Designing a Minibinder for a Flavobacteriaceae DUF4625 Protein

The target is a DUF4625 domain-containing protein from Flavobacteriaceae, possibly just one domain of it.

Target sequence: MKKLMYLSVVSVIMALTACNKDEVNESMDFQQDEKTGQVEIIDSKENKNLVIGIAPGLYGPKKVKALKNVTYAYHGHPTALNNIPPNKRRYKIYFQVKNPAKPDVEWDPVDSFEVDSNITSLKFPKFGTNNKAKWRIIYSMYHKNNSFFTYSFKKKVTVINN

Starting binder, 85 residues: MTMEDIEQLMLDQNFDAVARLLGVDEDEDPDQDVRLGQRITGPDGRPRLLVEYERRLPDVTRTYRAIFDLDARPVGPIEVTERPN

Folding the sequences together gives this model.
């Protein structure tokens, strides 16, 4: 694969990406106010239940309980890792939820975080009033000086509220 | 729509909008989607945007590849390939 030559202009800052702006759903009504908690990034490096396969991908559980510590790992393709030297690698995780009142393709952004590495431990909040919430995680590796040069994985997660 | 508009969709992590541009089927239940965005130089020296979208289904992986010019017009057909998992 020949990568190449390209020029991207943007440094990725949390605010730029997280502010998909007025996407906060439908006008300013009550959608933002129904968020009852926030994803908590945990500063722990133990990964007792994480299985990482050989193929590139986002690894981690597809079904979890809210408020329980879980870990996700970004396992990048060797070509992407060769294209972005270790000191230029930056990682960002995005969280989205499905509002069942909206079309199936529409997902509401909730949180995003610049994270220190390709492995991140976190807790999902209880979200909404149903027994379960459907979430998506997007985990990106990008070049610090060329945010456009990016490799992102998207994965669905069911979070059980109890 | 311009090439920069497509780039903004990628920066915003709007996977669904990018998938729609590439004709990715909305009614599938993939294990994971993967997206790459990259500016390249066309043979005329003008910038173009390479977009790859890989949809990982339980038994196959399907890759959609397109190159867009500055006006977000596809340069050639969108290429779709499959490989078994």
């Amino acid at each position: 694969m020949k990568k190449l030559m390209y020029l991207s202009v943007v440094s990725v800052i949390m605010a730029l990406t997280a502010c998909n702006k007025d996407e906060v759903n439908e006008s300013m009504d009550f959608q933002q106010d129904e968020k009852t908690g926030q994803v908590e990034i945990i500063d722990s490096k133990e990964n007792k239940n994480l299985v990482i396969g050989i193929a590139p991908g986002l690894y981690g559980p597809k079904k979890v309980k809210a408020l329980k510590n879980v870990t996700y790992a970004y396992h990048g393709h060797p070509t992407a890792l060769n294209n972005i030297p270790p000191n230029k690698r930056r990682y960002k995780i995005y969280f989205q939820v499905k509002n069942p009142a909206k079309p199936d393709v529409e997902w509401d952004p909730v949180d995003s975080f610049e994270v220190d590495s390709n492995i991140t431990s976190l807790k999902f909040p209880k979200f909404g009033t149903n027994n379960k919430a459907k979430w998506r995680i997007i985990y990106s590796m990008y070049h610090k000086n060329n945010s456009f040069f990016t490799y992102s994985f998207k994965k669905k997660v069911t979070v059980i509220n109890n | 729509m311009t090439m920069e508009d497509i780039e903004q969709l990628m920066l915003d992590q709007n996977f669904d909008a990018v998938a729609r541009l590439l004709g990715v089927d909305e009614d599938e239940d993939p294990d994971q989607d993967v997206r790459l965005g990259q500016r390249i130089t066309g043979p005329d020296g003008r910038p173009r945007l390479l977009v790859e979208y890989e949809r990982r289904l339980p038994d196959v992986t399907r890759t959609y590849r397109a190159i867009f010019d500055l006006d977000a017009r596809p340069v050639g057909p969108i290429e779709v390939t499959e490989r078994p998992n």

The site lies mostly on strands, including target residues Phe149 to Lys156, with neighboring loops. All structures and binding effects here are computed predictions, not measurements. Each round mutates the parent sequence, meaning the best binder so far, and is compared with it.

1. What happens when round one combines Q13R and V34A? The binder's loop residue Gln13 rests on target Tyr94 and Ile138 and hydrogen-bonds to Ser152, while Val34, in its first strand, meets target Phe153. Predicted binding is far weaker, with no reliable pose. Either the added charge or the lost hydrophobic bulk could be responsible.

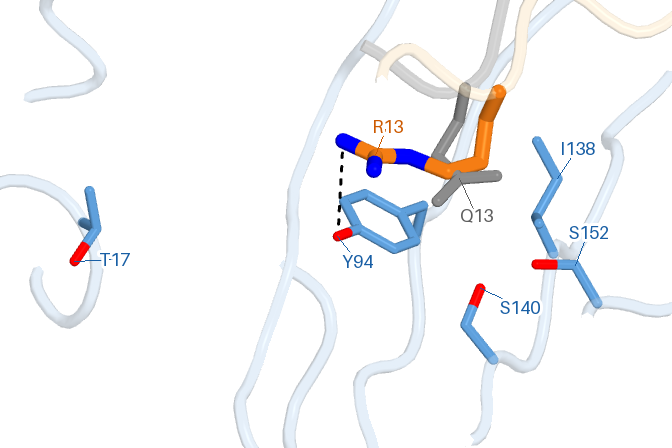
Q13R near target Tyr94, Ile138 and Ser152, with the old side chain gray, the new one orange and target residues blue. These views use one predicted model apiece and draw its polar contacts as dashes; a bond that most other predictions lack is treated as absent in the text.

2. What do Y53A and R56I do to the binder's second strand? Tyr53 only grazes target Lys154, and Arg56 hydrogen-bonds to the backbone of target Pro56. The pair underperforms badly in silico, and its placement is uncertain. Isoleucine cannot make that side-chain bond, and losing the tyrosine might loosen the fold, but the effects cannot be separated.

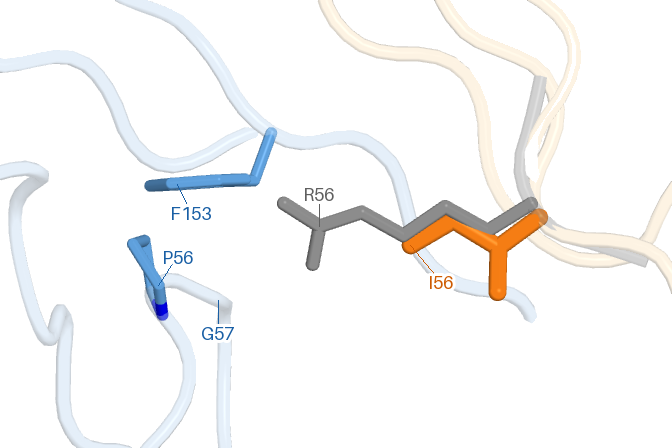
R56I laid onto the parent's pose, near target Pro56, Gly57 and Phe153.

3. How about R20I, in the binder's second helix? Arg20 makes only glancing contact with target Val105. Predicted affinity decreases sharply, leaving no dependable pose. So slight a contact does not explain the loss.

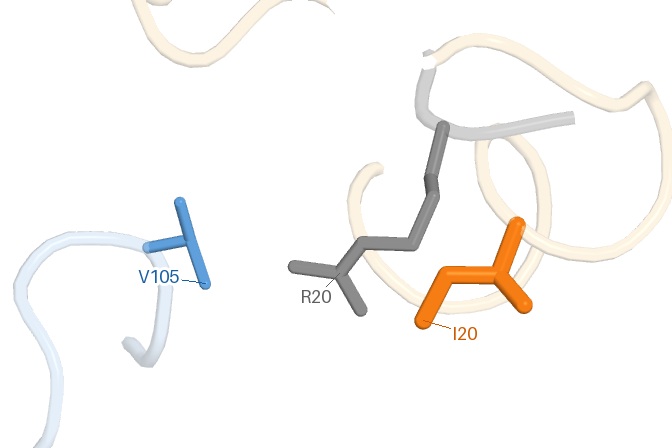
R20I beside target Val105.

4. What follows from G37D, in the binder's first strand? Gly37 brushes target Phe148, Phe149 and Thr150. The variant outperforms the parent sequence in silico and replaces it. The pose shifts, Asp37 pairs its backbone with target Thr150, and binder Leu11 leaves target Phe148. Since the new hydrogen bond uses the backbone, the benefit may come from replacing flexible glycine rather than from adding charge.

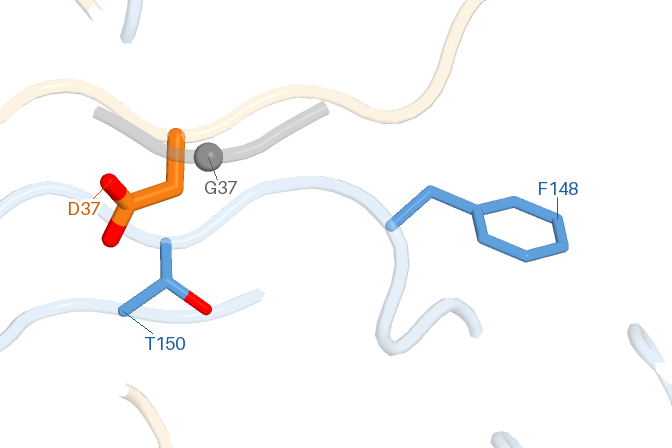
G37D with target Phe148 and Thr150.

5. What is the effect of Q32S? Gln32, in the binder's first strand, lies against target Gly57, Leu58 and Phe153 and hydrogen-bonds to the Leu58 backbone. Predicted binding is much weaker, and no convincing complex emerges. Serine is polar too, but probably too short to reach the same partners.

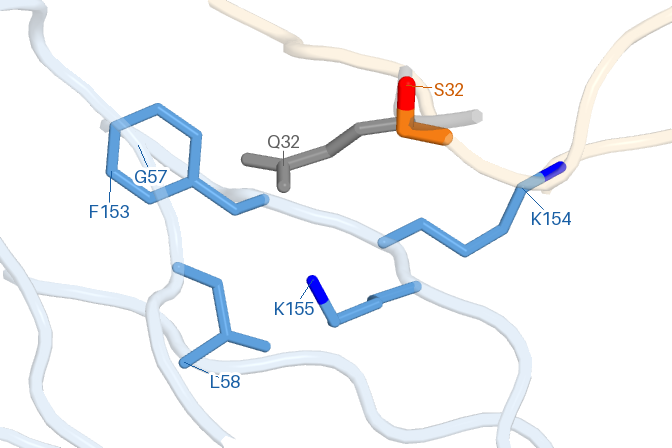
Q32S laid onto the parent's pose, near target Gly57, Leu58 and Phe153.

6. How do F15W and R39L fare together? Phe15, in the binder's second helix, contacts target Ile138, Ser152, Phe153 and Lys154, while Arg39, in its first strand, leans on target Phe148 and shares a backbone hydrogen bond with it. Predicted affinity increases greatly, making this the parent sequence. Both new residues keep those partners. In the shifted pose, binder Tyr53 bonds to target Lys154, Glu26 leaves target Val105, and Asp16 nears the like-charged target Glu106. The larger ring may cover its patch better, though this round cannot assign credit.

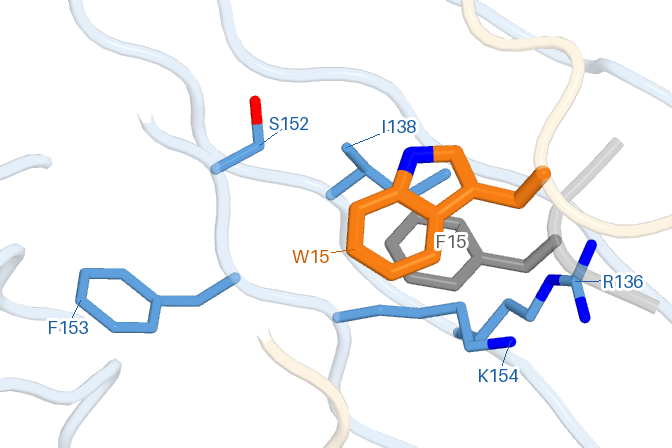
F15W among target Arg136, Ile138, Ser152, Phe153 and Lys154.

7. Where does Q32L lead? Binder Gln32 still touches target Gly57, Leu58 and Phe153, bonding to the Leu58 backbone. The variant heavily underperforms in silico and has no trustworthy pose. Leucine might suit these nonpolar neighbors, but its side chain cannot hydrogen-bond, which is the likely cost.

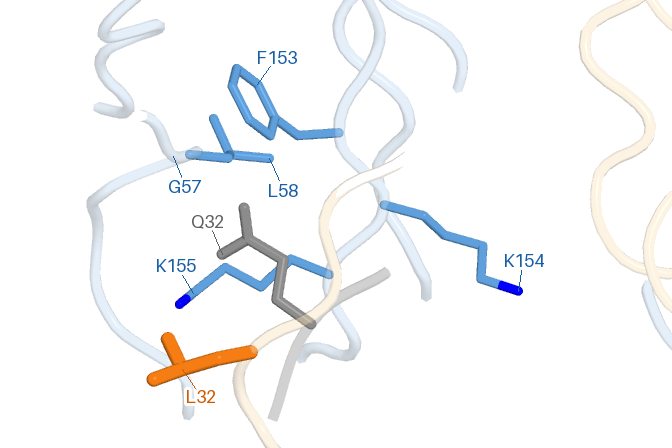
Q32L laid onto the parent's pose, beside target Leu58 and Phe153.

8. What comes of W15F with L39V? Binder Trp15 covers target Ile138, Ser152, Phe153 and Lys154, and Leu39 has both packing and a backbone bond with target Phe148. Predicted binding is weaker, so the parent sequence stays. Val39 keeps its contacts, but Phe15 misses Phe153 as the pose moves. Binder Asp16 trades its proximity to target Glu106 for a salt bridge with Lys154. The smaller ring is a plausible cause, although valine may contribute.

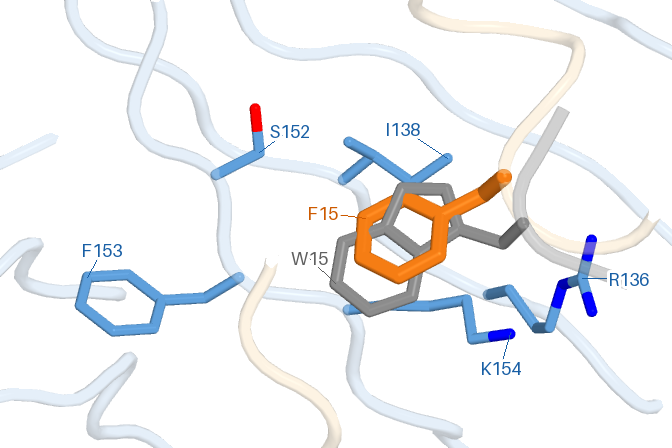
W15F with target Ile138, Ser152, Phe153 and Lys154.

9. And L39F alongside R56I? Binder Leu39 sits against target Phe148, and Arg56 bonds to the backbone of target Pro56. Here predicted affinity decreases. In an altered pose, Phe39 retains the packing and backbone bond, while Ile56 finds no lasting partner. The missing arginine bond may account for the drop, but neither mutation is tested alone.

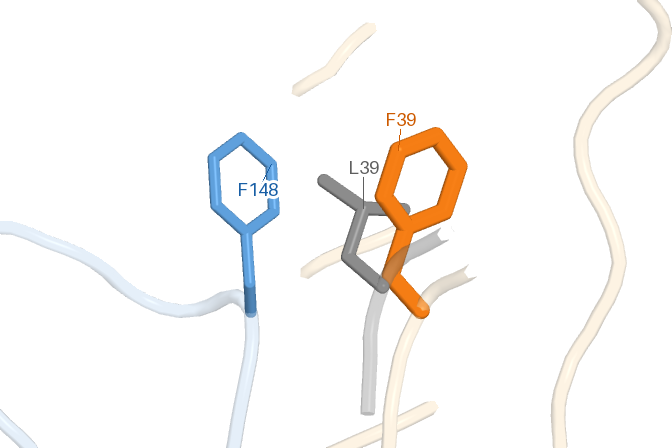
L39F beside target Phe148.

10. What does L39R do by itself? Binder Leu39 packs against target Phe148 and pairs with its backbone. Predicted binding is stronger, and the variant becomes the parent sequence. Arg39 keeps only the backbone bond. As the pose adjusts, binder Glu7 reaches target Phe148, the Gln13 backbone bonds to target Gln96, and Asp16 settles on target Val105, away from Glu106. Binder Gln32 loses target Gly57, and Tyr53 loses its bond to target Lys154. Position 39 apparently needs no hydrophobic side chain. With arginine restored, only F15W remains from round six, so tryptophan earns the credit for that gain.

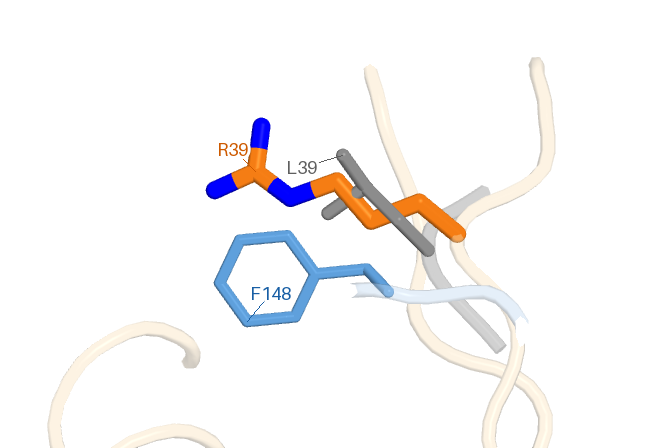
L39R beside target Phe148.

11. How does the binder respond to L11F and D16E? Leu11, in its first helix, touches target Phe148, while Asp16, in its second, contacts target Val105 and forms a salt bridge with Arg136. Predicted affinity decreases steeply, and the binding mode is unresolved. A bulkier ring could crowd the interface, or the longer acid could misalign the bridge.

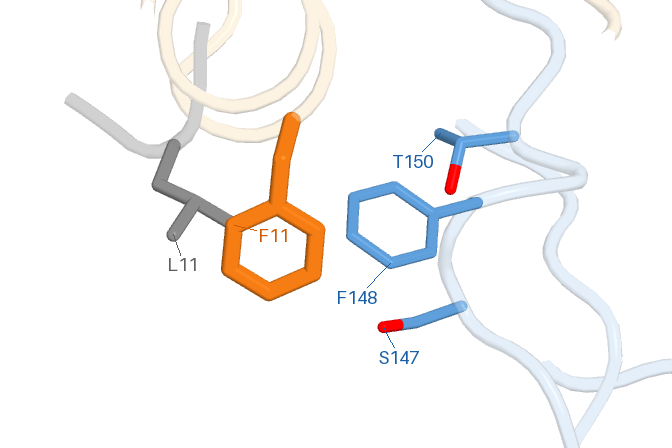
L11F near target Ser147, Phe148 and Thr150.

12. What does Q32M bring? Binder Gln32 now rests on target Leu58 and Phe153, with its backbone partner still Leu58. Predicted binding is far weaker, without a credible pose. Methionine has similar reach but no amide, suggesting that length alone is insufficient.

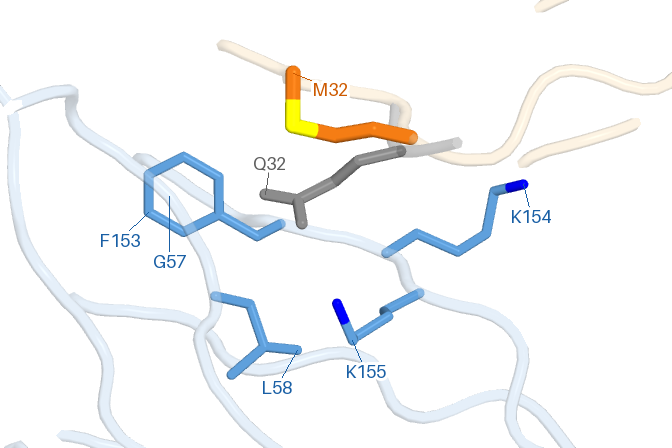
Q32M laid onto the parent's pose, near target Leu58 and Phe153.

13. How does Q32L behave with Arg39 back in the binder? Gln32 has the same hydrogen bond to target Leu58 and packing against Leu58 and Phe153. Again the mutation underperforms severely in silico, with no reliable placement. The failures of serine, methionine and leucine all fit a need for an amide at glutamine's reach.

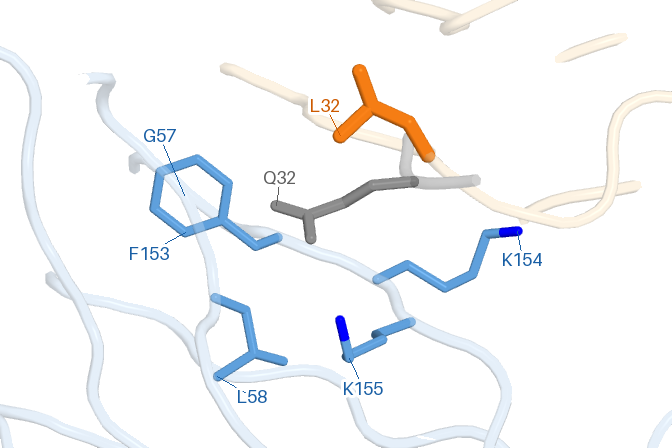
Q32L laid onto the parent's pose, with target Gly57, Leu58 and Phe153.

14. What about D12F and D29E? Asp12, in the binder's first helix, skims target Gln96, and its loop residue Asp29 forms a salt bridge with target Lys156. Predicted affinity decreases drastically, and no pose is well supported. Both mutations change shape and one removes a charge, but the contacts do not identify a culprit.

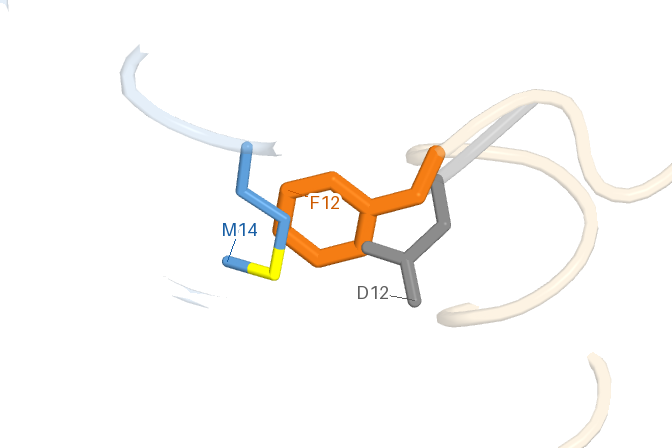
D12F laid onto the parent's pose, with target Met14.

15. What results from D33Q? Asp33, in the binder's first strand, engages target Lys154 through a backbone hydrogen bond, packing and a salt bridge. Predicted binding is much weaker, and the pose becomes uncertain. Glutamine could keep the backbone bond, so the lost charge probably matters, especially with binder Arg55 close to the same lysine.

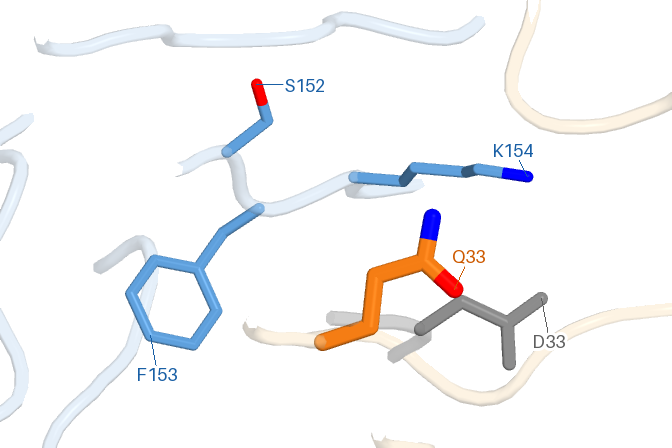
D33Q near target Ser152, Phe153 and Lys154.

16. How do V34L and R35F affect that strand? Binder Val34 nestles against target Tyr151 and Phe153, and Arg35 pairs its backbone with target Ser152. The combination underperforms by a wide margin in silico, giving no dependable complex. Leucine may fit the aromatic pair poorly or favor the strand less than valine, while phenylalanine could disturb its own surroundings.

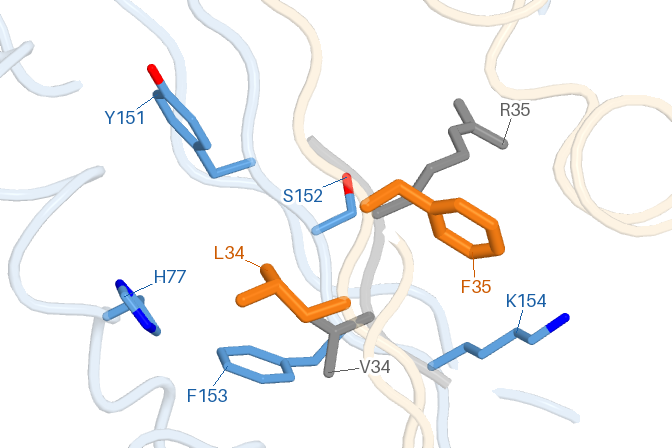
V34L and R35F near target Tyr151, Ser152 and Phe153.

17. What happens with Q13R and W15P? Binder Gln13 lies on target Tyr94 and Ile138, its backbone bonded to Gln96, and Trp15 spans target Ile138, Ser152, Phe153 and Lys154. Predicted affinity decreases greatly, with no convincing pose. Proline removes the ring system and may distort the helix, though Q13R, also present in round one, could share the blame.

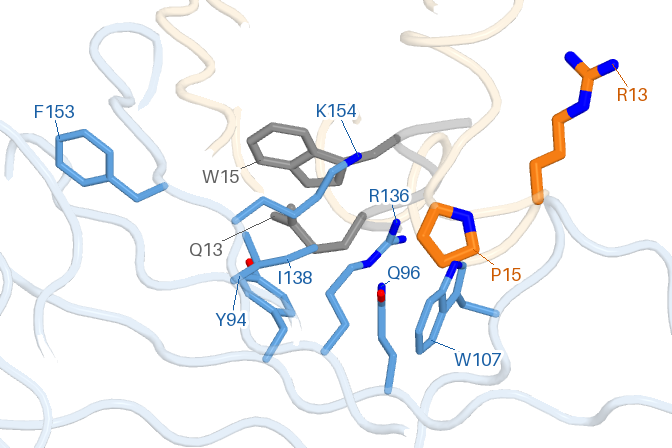
W15P and Q13R near target Tyr94, Gln96, Ile138 and Phe153.

The best design comes from round ten. It differs from the start by F15W and G37D, and it far outperforms the start in silico, with a confidently modelled interface.

Final sequence: MTMEDIEQLMLDQNWDAVARLLGVDEDEDPDQDVRLDQRITGPDGRPRLLVEYERRLPDVTRTYRAIFDLDARPVGPIEVTERPN

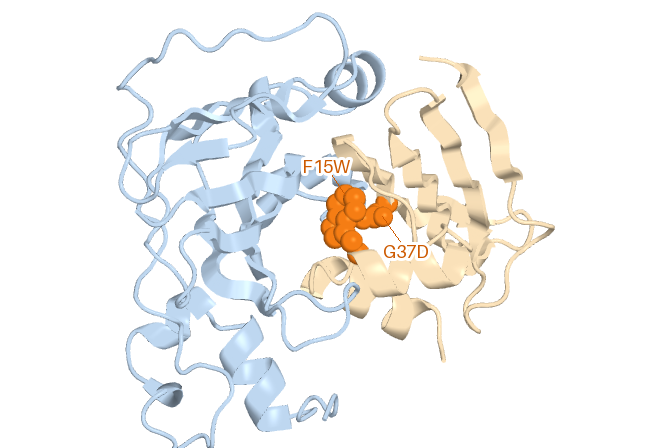
The final complex, with the target pale blue, the binder pale orange and the side chains that differ from the start as orange spheres.

What, then, does this target want? The predictions favor a binder strand whose positions 33, 35, 37, 38 and 39 pair their backbones along target Phe148 to Lys154. On that strand, they favor glutamine at 32 for the target's Leu58 backbone, aspartate at 33 for its Lys154, aspartate over glycine at 37, and arginine over leucine at 39. Binder position 15 does best with tryptophan, spread across target Ile138 and Ser152 to Lys154.

Binder Leu11, Gln13, Asp16, Asp29, Val34 and Arg56 also look worth keeping for their packing and polar bonds, though each was changed only in a pair. The predictions argue against removing the amide at 32, neutralizing position 33, or assuming that a residue with little contact, such as binder Arg20, is free to become hydrophobic.